# Designing a minibinder for a Rickettsiales head-tail adaptor protein

The starting design is a 68-residue helical minibinder that rests mainly against the strands of its target, a head-tail adaptor protein from Rickettsiales.

Target sequence: MIKNFSEMNQRVNLFTHDKIYDQYGGYIIDWKEYIKIWAKKELLEEDIKSKKSDIKKQALYKFTIRHVQNISLPLKLQCNLDNYFVNQIKQDKQNKKYMVLFGKLYGE

Starting binder: SEEERYERALERFVRIAEDRLRKSRDPRLRRAYRESIEIARQLLRLGDTELMKLFLRIQGGPAREAMQ

Predicted complex (target, then binder):
């Protein structure tokens, strides 16, 4: 739960997805910049996994923002040149002025 | 396994999209293909099946072919 505005000290850029139709009878997704907004950024989980002699770092983040209309999963979120794939949106039942985005870091 | 199925589908998506990128002369489509390929490669590296499913769900032509 957000306690005060000063905790929202990270500038994030939210991207939504749009369709660009191609000449093969389908489309590809284009990520469009939607809004730049202040967020509280919290690391929730960081796993280090070894698979096929590779070490994979999986980091789940929670971003708390003020309510934003007309967004649907998946979202792309950029913060400090890092890219996050947002796979879950939750509304704060106790404070409907805020919403929570859960995203995994995929591009550093 | 379901994980392997989606990994293979996303790998096929990349191959199809790369072929279409190479053949396209439309700058907007080329940019969208490049970005989608990059995201797909990063999701493969991450290894998160739920993200792969979500990514493939919203894609059109290349994803439908990749899932077949």
């Amino acid at each position: 739960m957000i306690k005060n505005f000063s905790e929202m000290n990270q500038r994030v850029n939210l991207f939504t997805h749009d369709k660009i139709y191609d000449q093969y009878g389908g489309y590809i997704i284009d990520w469009k910049e939607y809004i730049k907004i202040w967020a509280k950024k919290e690391l929730l989980e960081e796993d280090i996994k070894s698979k096929k002699s590779d070490i994979k770092k999986q980091a789940l983040y929670k971003f708390t923002i003020r309510h934003v209309q007309n967004i649907s999963l998946p979202l792309k979120l950029q913060c400090n040149l890092d890219n996050y794939f947002v796979n879950q949106i939750k509304q704060d039942k106790q404070n409907k002025k805020y919403m929570v985005l859960f995203g995994k870091l995929y591009g550093e | 396994s379901e994980e392997e199925r989606y990994e293979r589908a996303l790998e096929r998506f990349v191959r199809i999209a790369e072929d279409r990128l190479r053949k396209s002369r439309d700058p907007r489509l080329r940019r969208a293909y490049r970005e989608s390929i990059e995201i797909a490669r990063q999701l493969l590296r991450l290894g998160d099946t739920e993200l792969m499913k979500l990514f493939l769900r919203i894609q059109g032509g290349p994803a439908r072919e990749a899932m077949q």

The binder's second helix runs along the target from Ile20 and Asp22, past Ile28 and Trp31, to Tyr106. Its third helix covers target Phe85 and Pro74, and the following loop forms backbone hydrogen bonds with target Tyr27. The first helix adds salt bridges to target Lys51 and Asp22.

All structures and binding effects here come from computation, not measurement. Each variant is compared with the parent sequence, the best design up to that point. Mutations are always in the binder, and target residues are identified as such.

## Variant 1

Is this binder improved by Ala32→Leu + Leu51→Glu? It appears not; predicted binding is far worse.

In helix 2, Ala32 sits against target Asp30. Leucine also reaches target Ile20 and Ile28, while binder Leu29 loses its contacts with target Ile20 and Asp22, which suggests crowding. In helix 3, Glu51 gains a hydrogen bond to target Asn87 and a salt bridge to target Lys104, but gives up leucine's hydrophobic contact with target Phe85. Either mutation could be responsible.

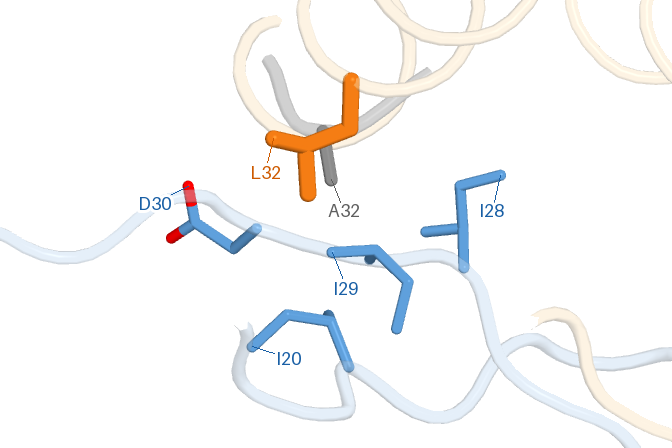
Ala32→Leu near target Ile20, Ile28, Ile29 and Asp30, with the old side chain in gray, the new one in orange and target residues in blue. In every panel, a dashed line is a polar contact in that particular model; the text follows the consensus of the predictions, so the two can differ.

## Variant 2

Is Glu50→Asp enhancing, neutral or detrimental for affinity? Neutral, by prediction.

Neither side chain at this helix 3 position makes steady contact with the target, and the charge is preserved. The starting design remains the parent sequence.

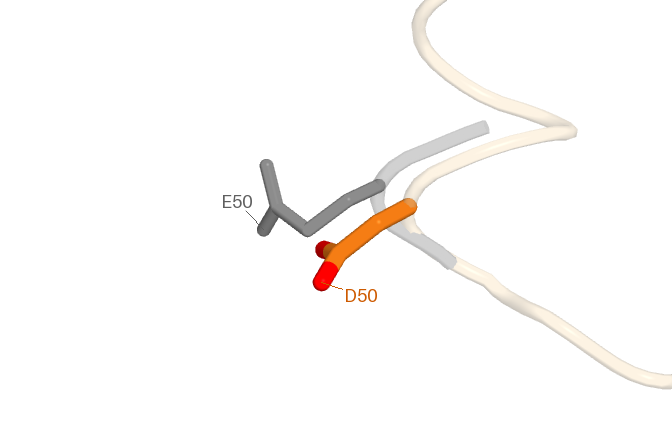
Glu50→Asp, with no target residue close enough to be drawn.

## Variant 3

Is binding lower or higher after Phe13→Leu + Arg20→Ile? The prediction is lower.

Both mutations lie in helix 1. Phe13 leans on target Ile28, a contact the smaller leucine does not hold. Ile20 in the binder still meets target Tyr24, but cannot replace arginine's salt bridge to target Asp22. A salt bridge to target Lys51 and a hydrogen bond to target Ile29 also disappear, so the cost may be shared.

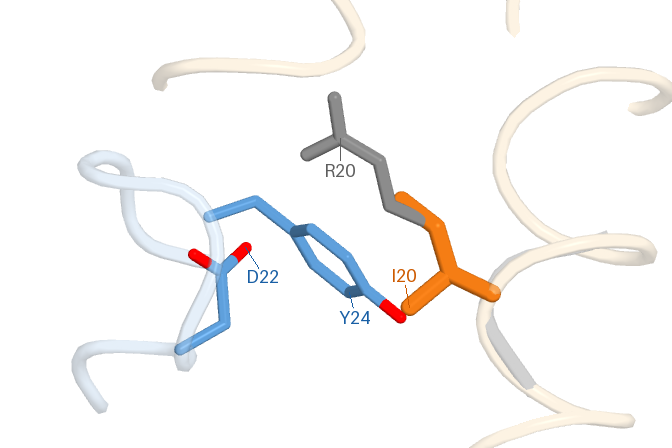
Arg20→Ile beside target Asp22 and Tyr24.

## Variant 4

Leu46→Asn: keep or toss? Keep; modelled binding improves, and this becomes the parent sequence.

At the end of helix 2, Leu46 lies against target Gln58 and hydrogen-bonds to it through its own backbone. Asparagine retains that bond, adds one to the backbone of target Leu105 and contacts target Tyr106. An amide plausibly suits a spot with backbone groups available, although contacts also shift elsewhere: binder Leu43, for instance, now meets target Phe85.

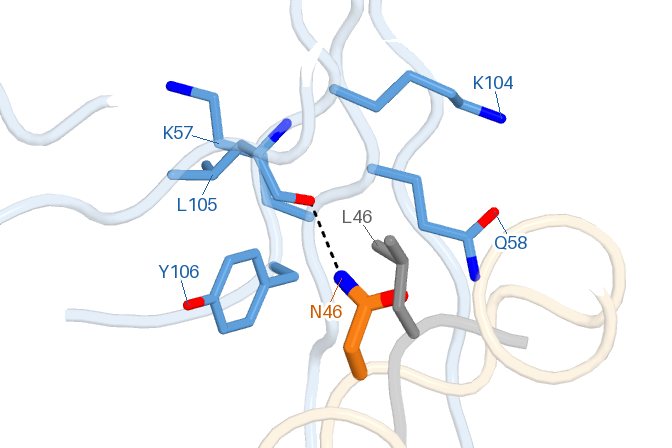
Leu46→Asn among target Lys57, Gln58, Lys104, Leu105 and Tyr106.

## Variant 5

Does Leu10→Ala + Lys23→Glu improve, impair or maintain binding? It likely impairs it severely.

Position 10 in helix 1 has no steady target contact before or after. Lys23 only grazes target Tyr24, whereas glutamate hydrogen-bonds to it. These direct contacts do not explain the loss. Trimming Leu10 might loosen the binder's own helical packing, but this pair cannot establish that.

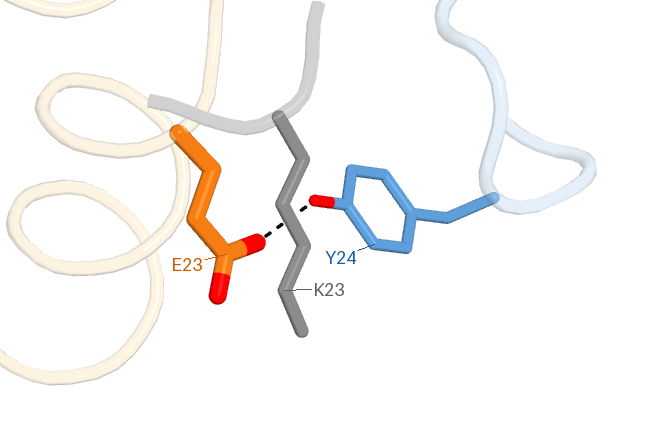
Lys23→Glu next to target Tyr24.

## Variant 6

Does Glu7→Met + Pro62→Asn make a better binder? It appears not; computed binding worsens.

Methionine in helix 1 removes the salt bridge from Glu7 to target Lys51. In helix 4, Pro62 only brushes target Tyr27 and Ile28, while asparagine hydrogen-bonds to that tyrosine's backbone. The lost charge could matter, as could the loss of proline's rigidity beside a loop that binds the target.

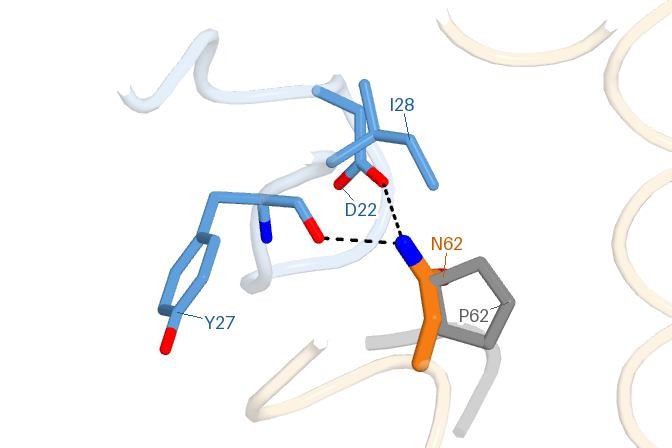
Pro62→Asn near target Asp22, Tyr27 and Ile28.

## Variant 7

How would you classify Lys23→Glu + Glu50→Asp: enhancing, neutral or detrimental? The modelled effect is neutral.

Glu23 again hydrogen-bonds to target Tyr24, and either acid at position 50 barely reaches target Lys104. Binder Phe13 and Ala32 slip off target Ile28 without evident cost. Since Lys23→Glu is tolerated here, Leu10→Ala becomes the likelier cause of the drop in variant 5.

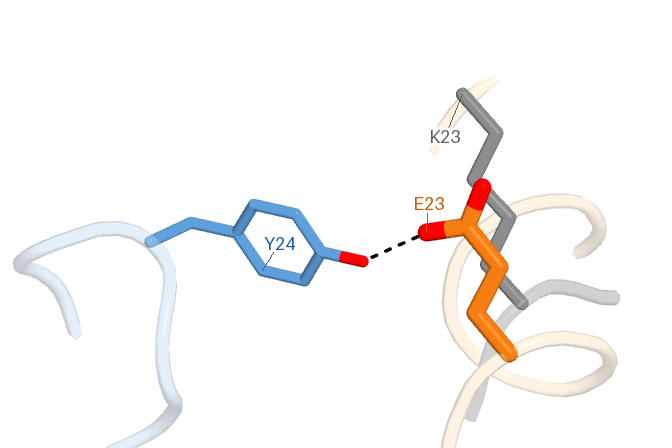
Lys23→Glu beside target Tyr24.

## Variant 8

Does Ala17→Val + Gln42→Arg lower or raise binding? Neither; the prediction is essentially the same.

Valine brings position 17 in helix 1 just within reach of target Ile28. In helix 2, arginine keeps glutamine's contact with target Tyr106 and adds a hydrogen bond to the backbone of target Glu108. The salt bridge from binder Glu7 is lost, so that interaction seems dispensable.

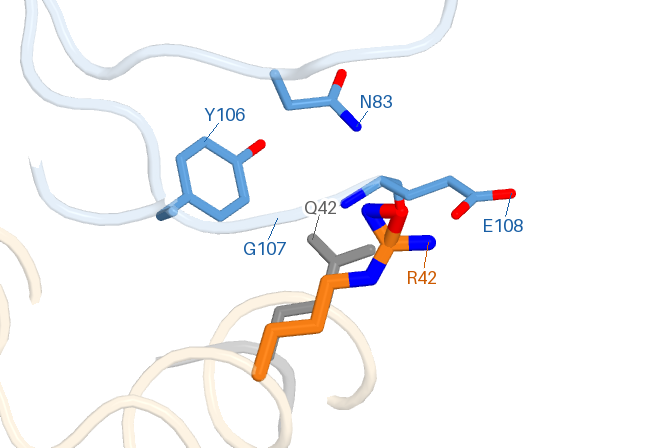
Gln42→Arg near target Asn83, Tyr106, Gly107 and Glu108.

## Variant 9

Phe55→Met: keep or toss? Either, since predicted binding is about the same; the parent sequence stays.

In this parent, Phe55 in helix 3 has only a glancing contact with target Phe85, and methionine has no steady contact at all. The aromatic ring apparently contributes little.

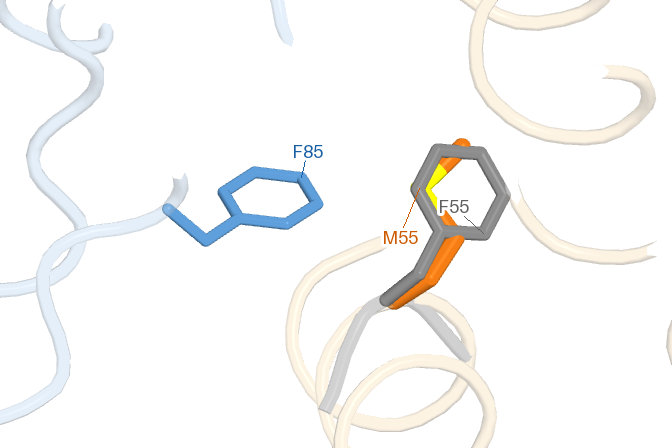
Phe55→Met near target Phe85.

## Variant 10

Would you expect Glu35→Leu + Arg45→Met to improve, impair or maintain binding? It likely maintains it.

Glu35 in helix 2 rests on target Trp31 and pairs with target Lys76, but lies near the like charge of target Asp30. Leucine removes both attraction and repulsion, which may cancel, and only skims the surface. Further along the helix, Arg45 has a backbone hydrogen bond to target Lys56 that fades to a light touch with methionine.

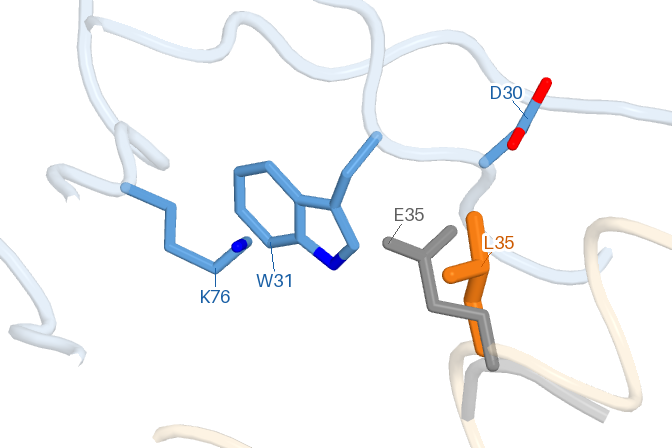
Glu35→Leu near target Asp30, Trp31 and Lys76.

## Variant 11

Is the binder improved by Phe13→Lys + Gln42→His? It appears not; modelled binding falls sharply.

Lysine loses the contact between Phe13 and target Ile28. Histidine stays against target Tyr106 and hydrogen-bonds to the backbone of target Leu105, but binder Ile39 and Leu43 both leave target Phe85. Both variants replacing Phe13 fare poorly, though neither isolates it. Because its target contact lapses harmlessly in variant 7, the ring may matter more for the binder's own fold.

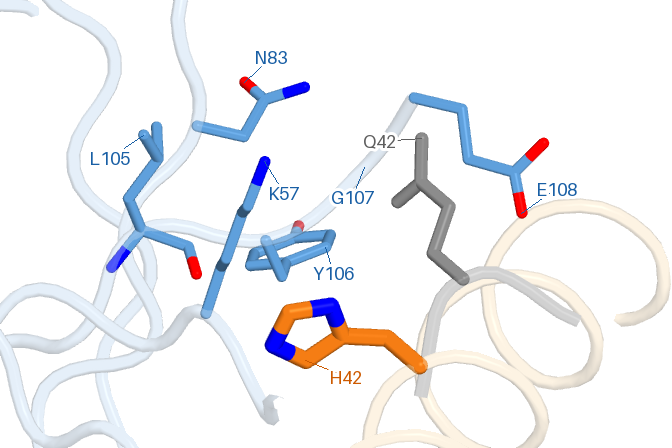
Gln42→His near target Asn83, Leu105, Tyr106 and Gly107.

## Variant 12

Is Leu44→Tyr + Gly47→Lys enhancing, neutral or detrimental? It is predicted to be neutral.

Leu44 in helix 2 grazes target Lys51, and tyrosine finds no steady partner. In the next loop, lysine swaps glycine's faint contacts with target Lys51 and Gln58 for equally faint ones with target Ile55 and Lys56. This edge seems to have room for larger side chains without rewarding them.

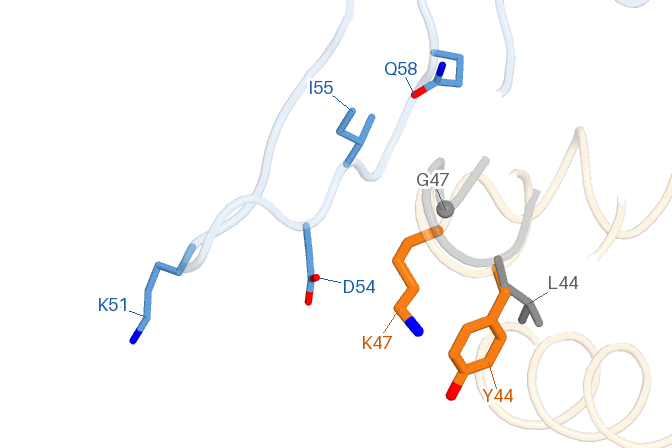
Leu44→Tyr + Gly47→Lys near target Lys51, Asp54, Ile55 and Gln58.

## Variant 13

Is binding lower or higher with Tyr33→Asn + Ile58→Leu? Lower, as computed.

Tyr33 in helix 2 lies on target Ile28 and hydrogen-bonds to target Asp22; the shorter asparagine keeps only the first contact. In helix 3, Leu58 preserves isoleucine's contacts with target Tyr27, Trp31 and Pro74, and adds target Ile29. That makes the tyrosine replacement the more likely cause, though it is not tested alone.

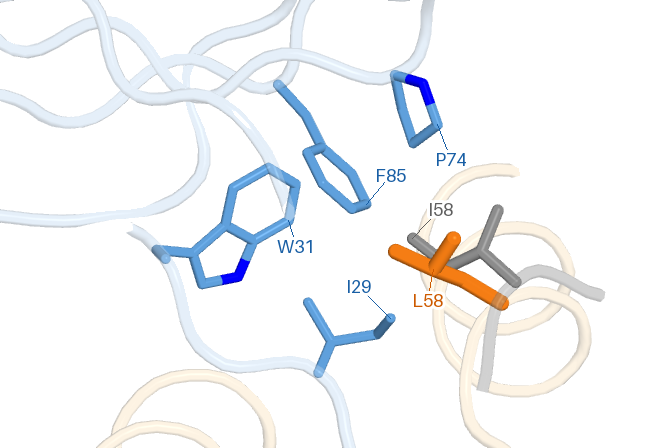
Ile58→Leu among target Ile29, Trp31, Pro74 and Phe85.

## Variant 14

Leu43→Ile + Ala63→Gly: keep or toss? Keep; predicted binding improves, and both mutations join Asn46 in the parent sequence.

Leu43 in helix 2 touches target Phe85 and Tyr106, while isoleucine retains only the tyrosine. Position 63 in helix 4 has no steady target contact either way. Elsewhere, binder Ile58 gains target Ile29 but loses its backbone bond to target Tyr27. These contacts offer no clear explanation, and neither mutation can take sole credit.

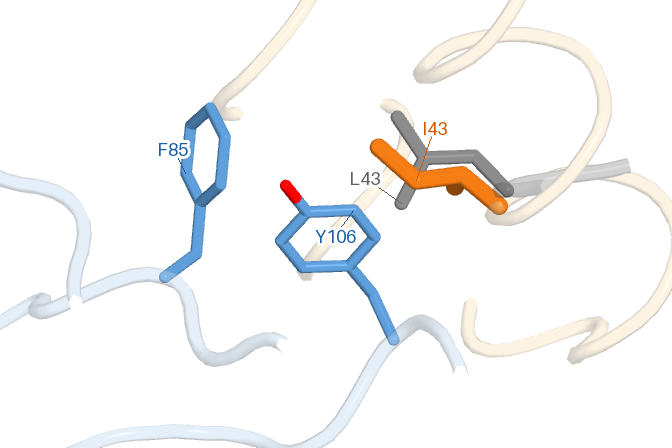
Leu43→Ile beside target Phe85 and Tyr106.

## Variant 15

Does Asn46→Leu improve, impair or maintain binding? It likely maintains it, so the parent sequence keeps asparagine.

This reversal removes hydrogen bonds to the backbones of target Lys57 and Leu105. Leucine keeps the backbone bond to target Gln58 and nestles against that residue and target Tyr106, perhaps in compensation. The advantage of asparagine in variant 4 therefore seems to depend on the rest of the sequence.

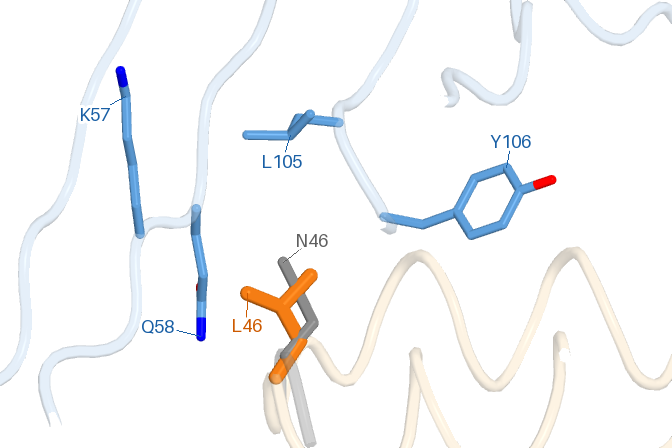
Asn46→Leu among target Lys57, Gln58, Leu105 and Tyr106.

## Variant 16

Does Ala32→Lys + Tyr33→Trp improve the binder? It appears not; computed binding is much worse.

Lysine extends beyond alanine's contact with target Asp30 to target Ile20 and Ile28. It forms a salt bridge with that aspartate, but binder Arg28 loses one to target Asp18. Tryptophan still covers target Ile28, yet lacks tyrosine's hydrogen bond to target Asp22. Enlarging position 32 and replacing Tyr33 each accompany an earlier loss, so both are suspect.

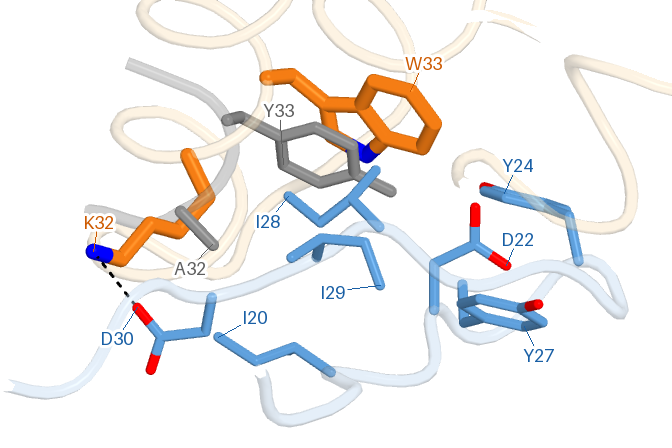
Ala32→Lys + Tyr33→Trp near target Ile20, Asp22, Ile28 and Asp30.

## Variant 17

Classify Arg45→Gln: enhancing, neutral or detrimental? Neutral in the prediction.

Arginine here barely meets target Lys56, while glutamine makes a hydrogen bond to it through the binder's backbone. Such a bond needs no particular side chain, consistent with the tolerance of methionine in variant 10.

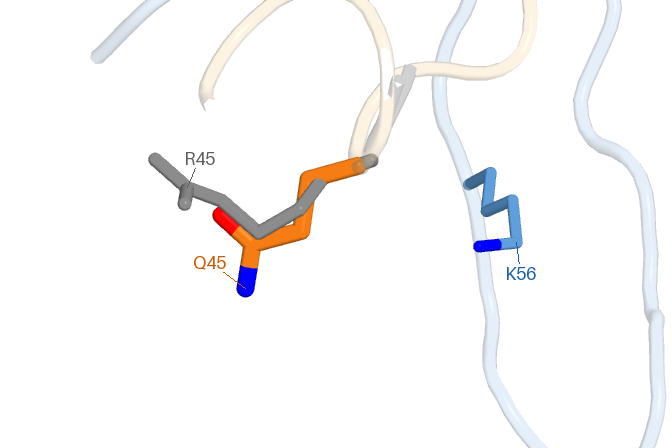
Arg45→Gln next to target Lys56.

## Variant 18

Is binding lower or higher after Leu54→Lys? Neither; it is modelled as essentially unchanged.

Leu54 in helix 3 rests on target Phe85, whereas lysine lies against the polar target Asn87. The position probably sits at the rim of the hydrophobic patch, where a flexible charged side chain can be accommodated.

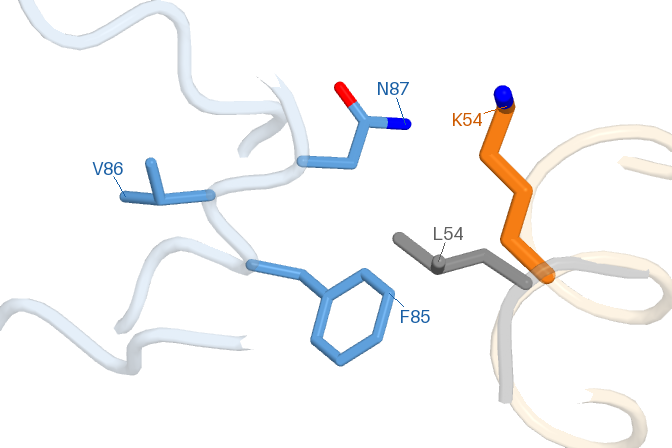
Leu54→Lys near target Phe85, Val86 and Asn87.

## What this target wants from a binder

The best design is variant 14, carrying Leu43→Ile + Leu46→Asn + Ala63→Gly. It has a confidently modelled interface and is predicted to bind far better than the starting design.

Final binder: SEEERYERALERFVRIAEDRLRKSRDPRLRRAYRESIEIARQILRNGDTELMKLFLRIQGGPGREAMQ

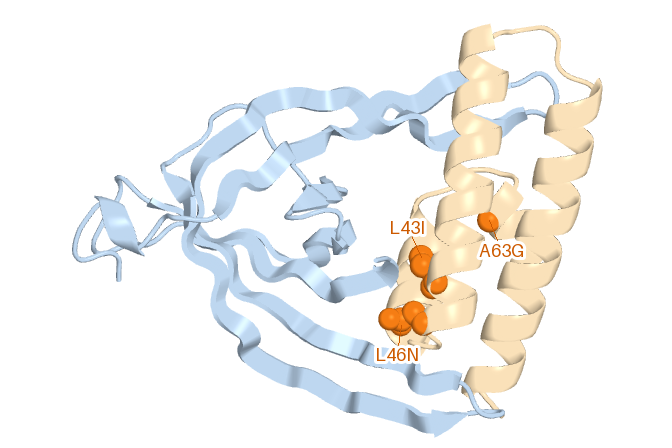
The final complex, with the target in pale blue, the binder in pale orange and side chains that differ from the start as orange spheres.

The predictions favor hydrophobic cover for the target's exposed aromatic residues. Binder Ile39, Ile43 and Leu51 gather around target Tyr106, with Ile39 and Leu51 also meeting target Phe85, while binder Ile58 covers target Ile29, Trp31 and Pro74. Backbone hydrogen bonds from binder Asn46 and Gly60 secure the edges. Asparagine is favored at position 46, though leucine does about as well in the final setting.

Around target Asp22 and Ile28, the predictions favor keeping the binder's Arg20 for its charge, Tyr33 for its ring and hydroxyl, and a small residue at position 32. Binder positions 35, 45, 50, 54 and 55 appear more forgiving.

The changes to avoid, judging only from paired mutations, are bulk at binder position 32, an acid at 51, and replacement of Leu10, Phe13 or Tyr33. Replacing Glu7 and Pro62 together is also disfavored. A new hydrogen bond or salt bridge is no guarantee of better predicted binding, and residues away from the interface deserve care because they may hold the contacting helices in place.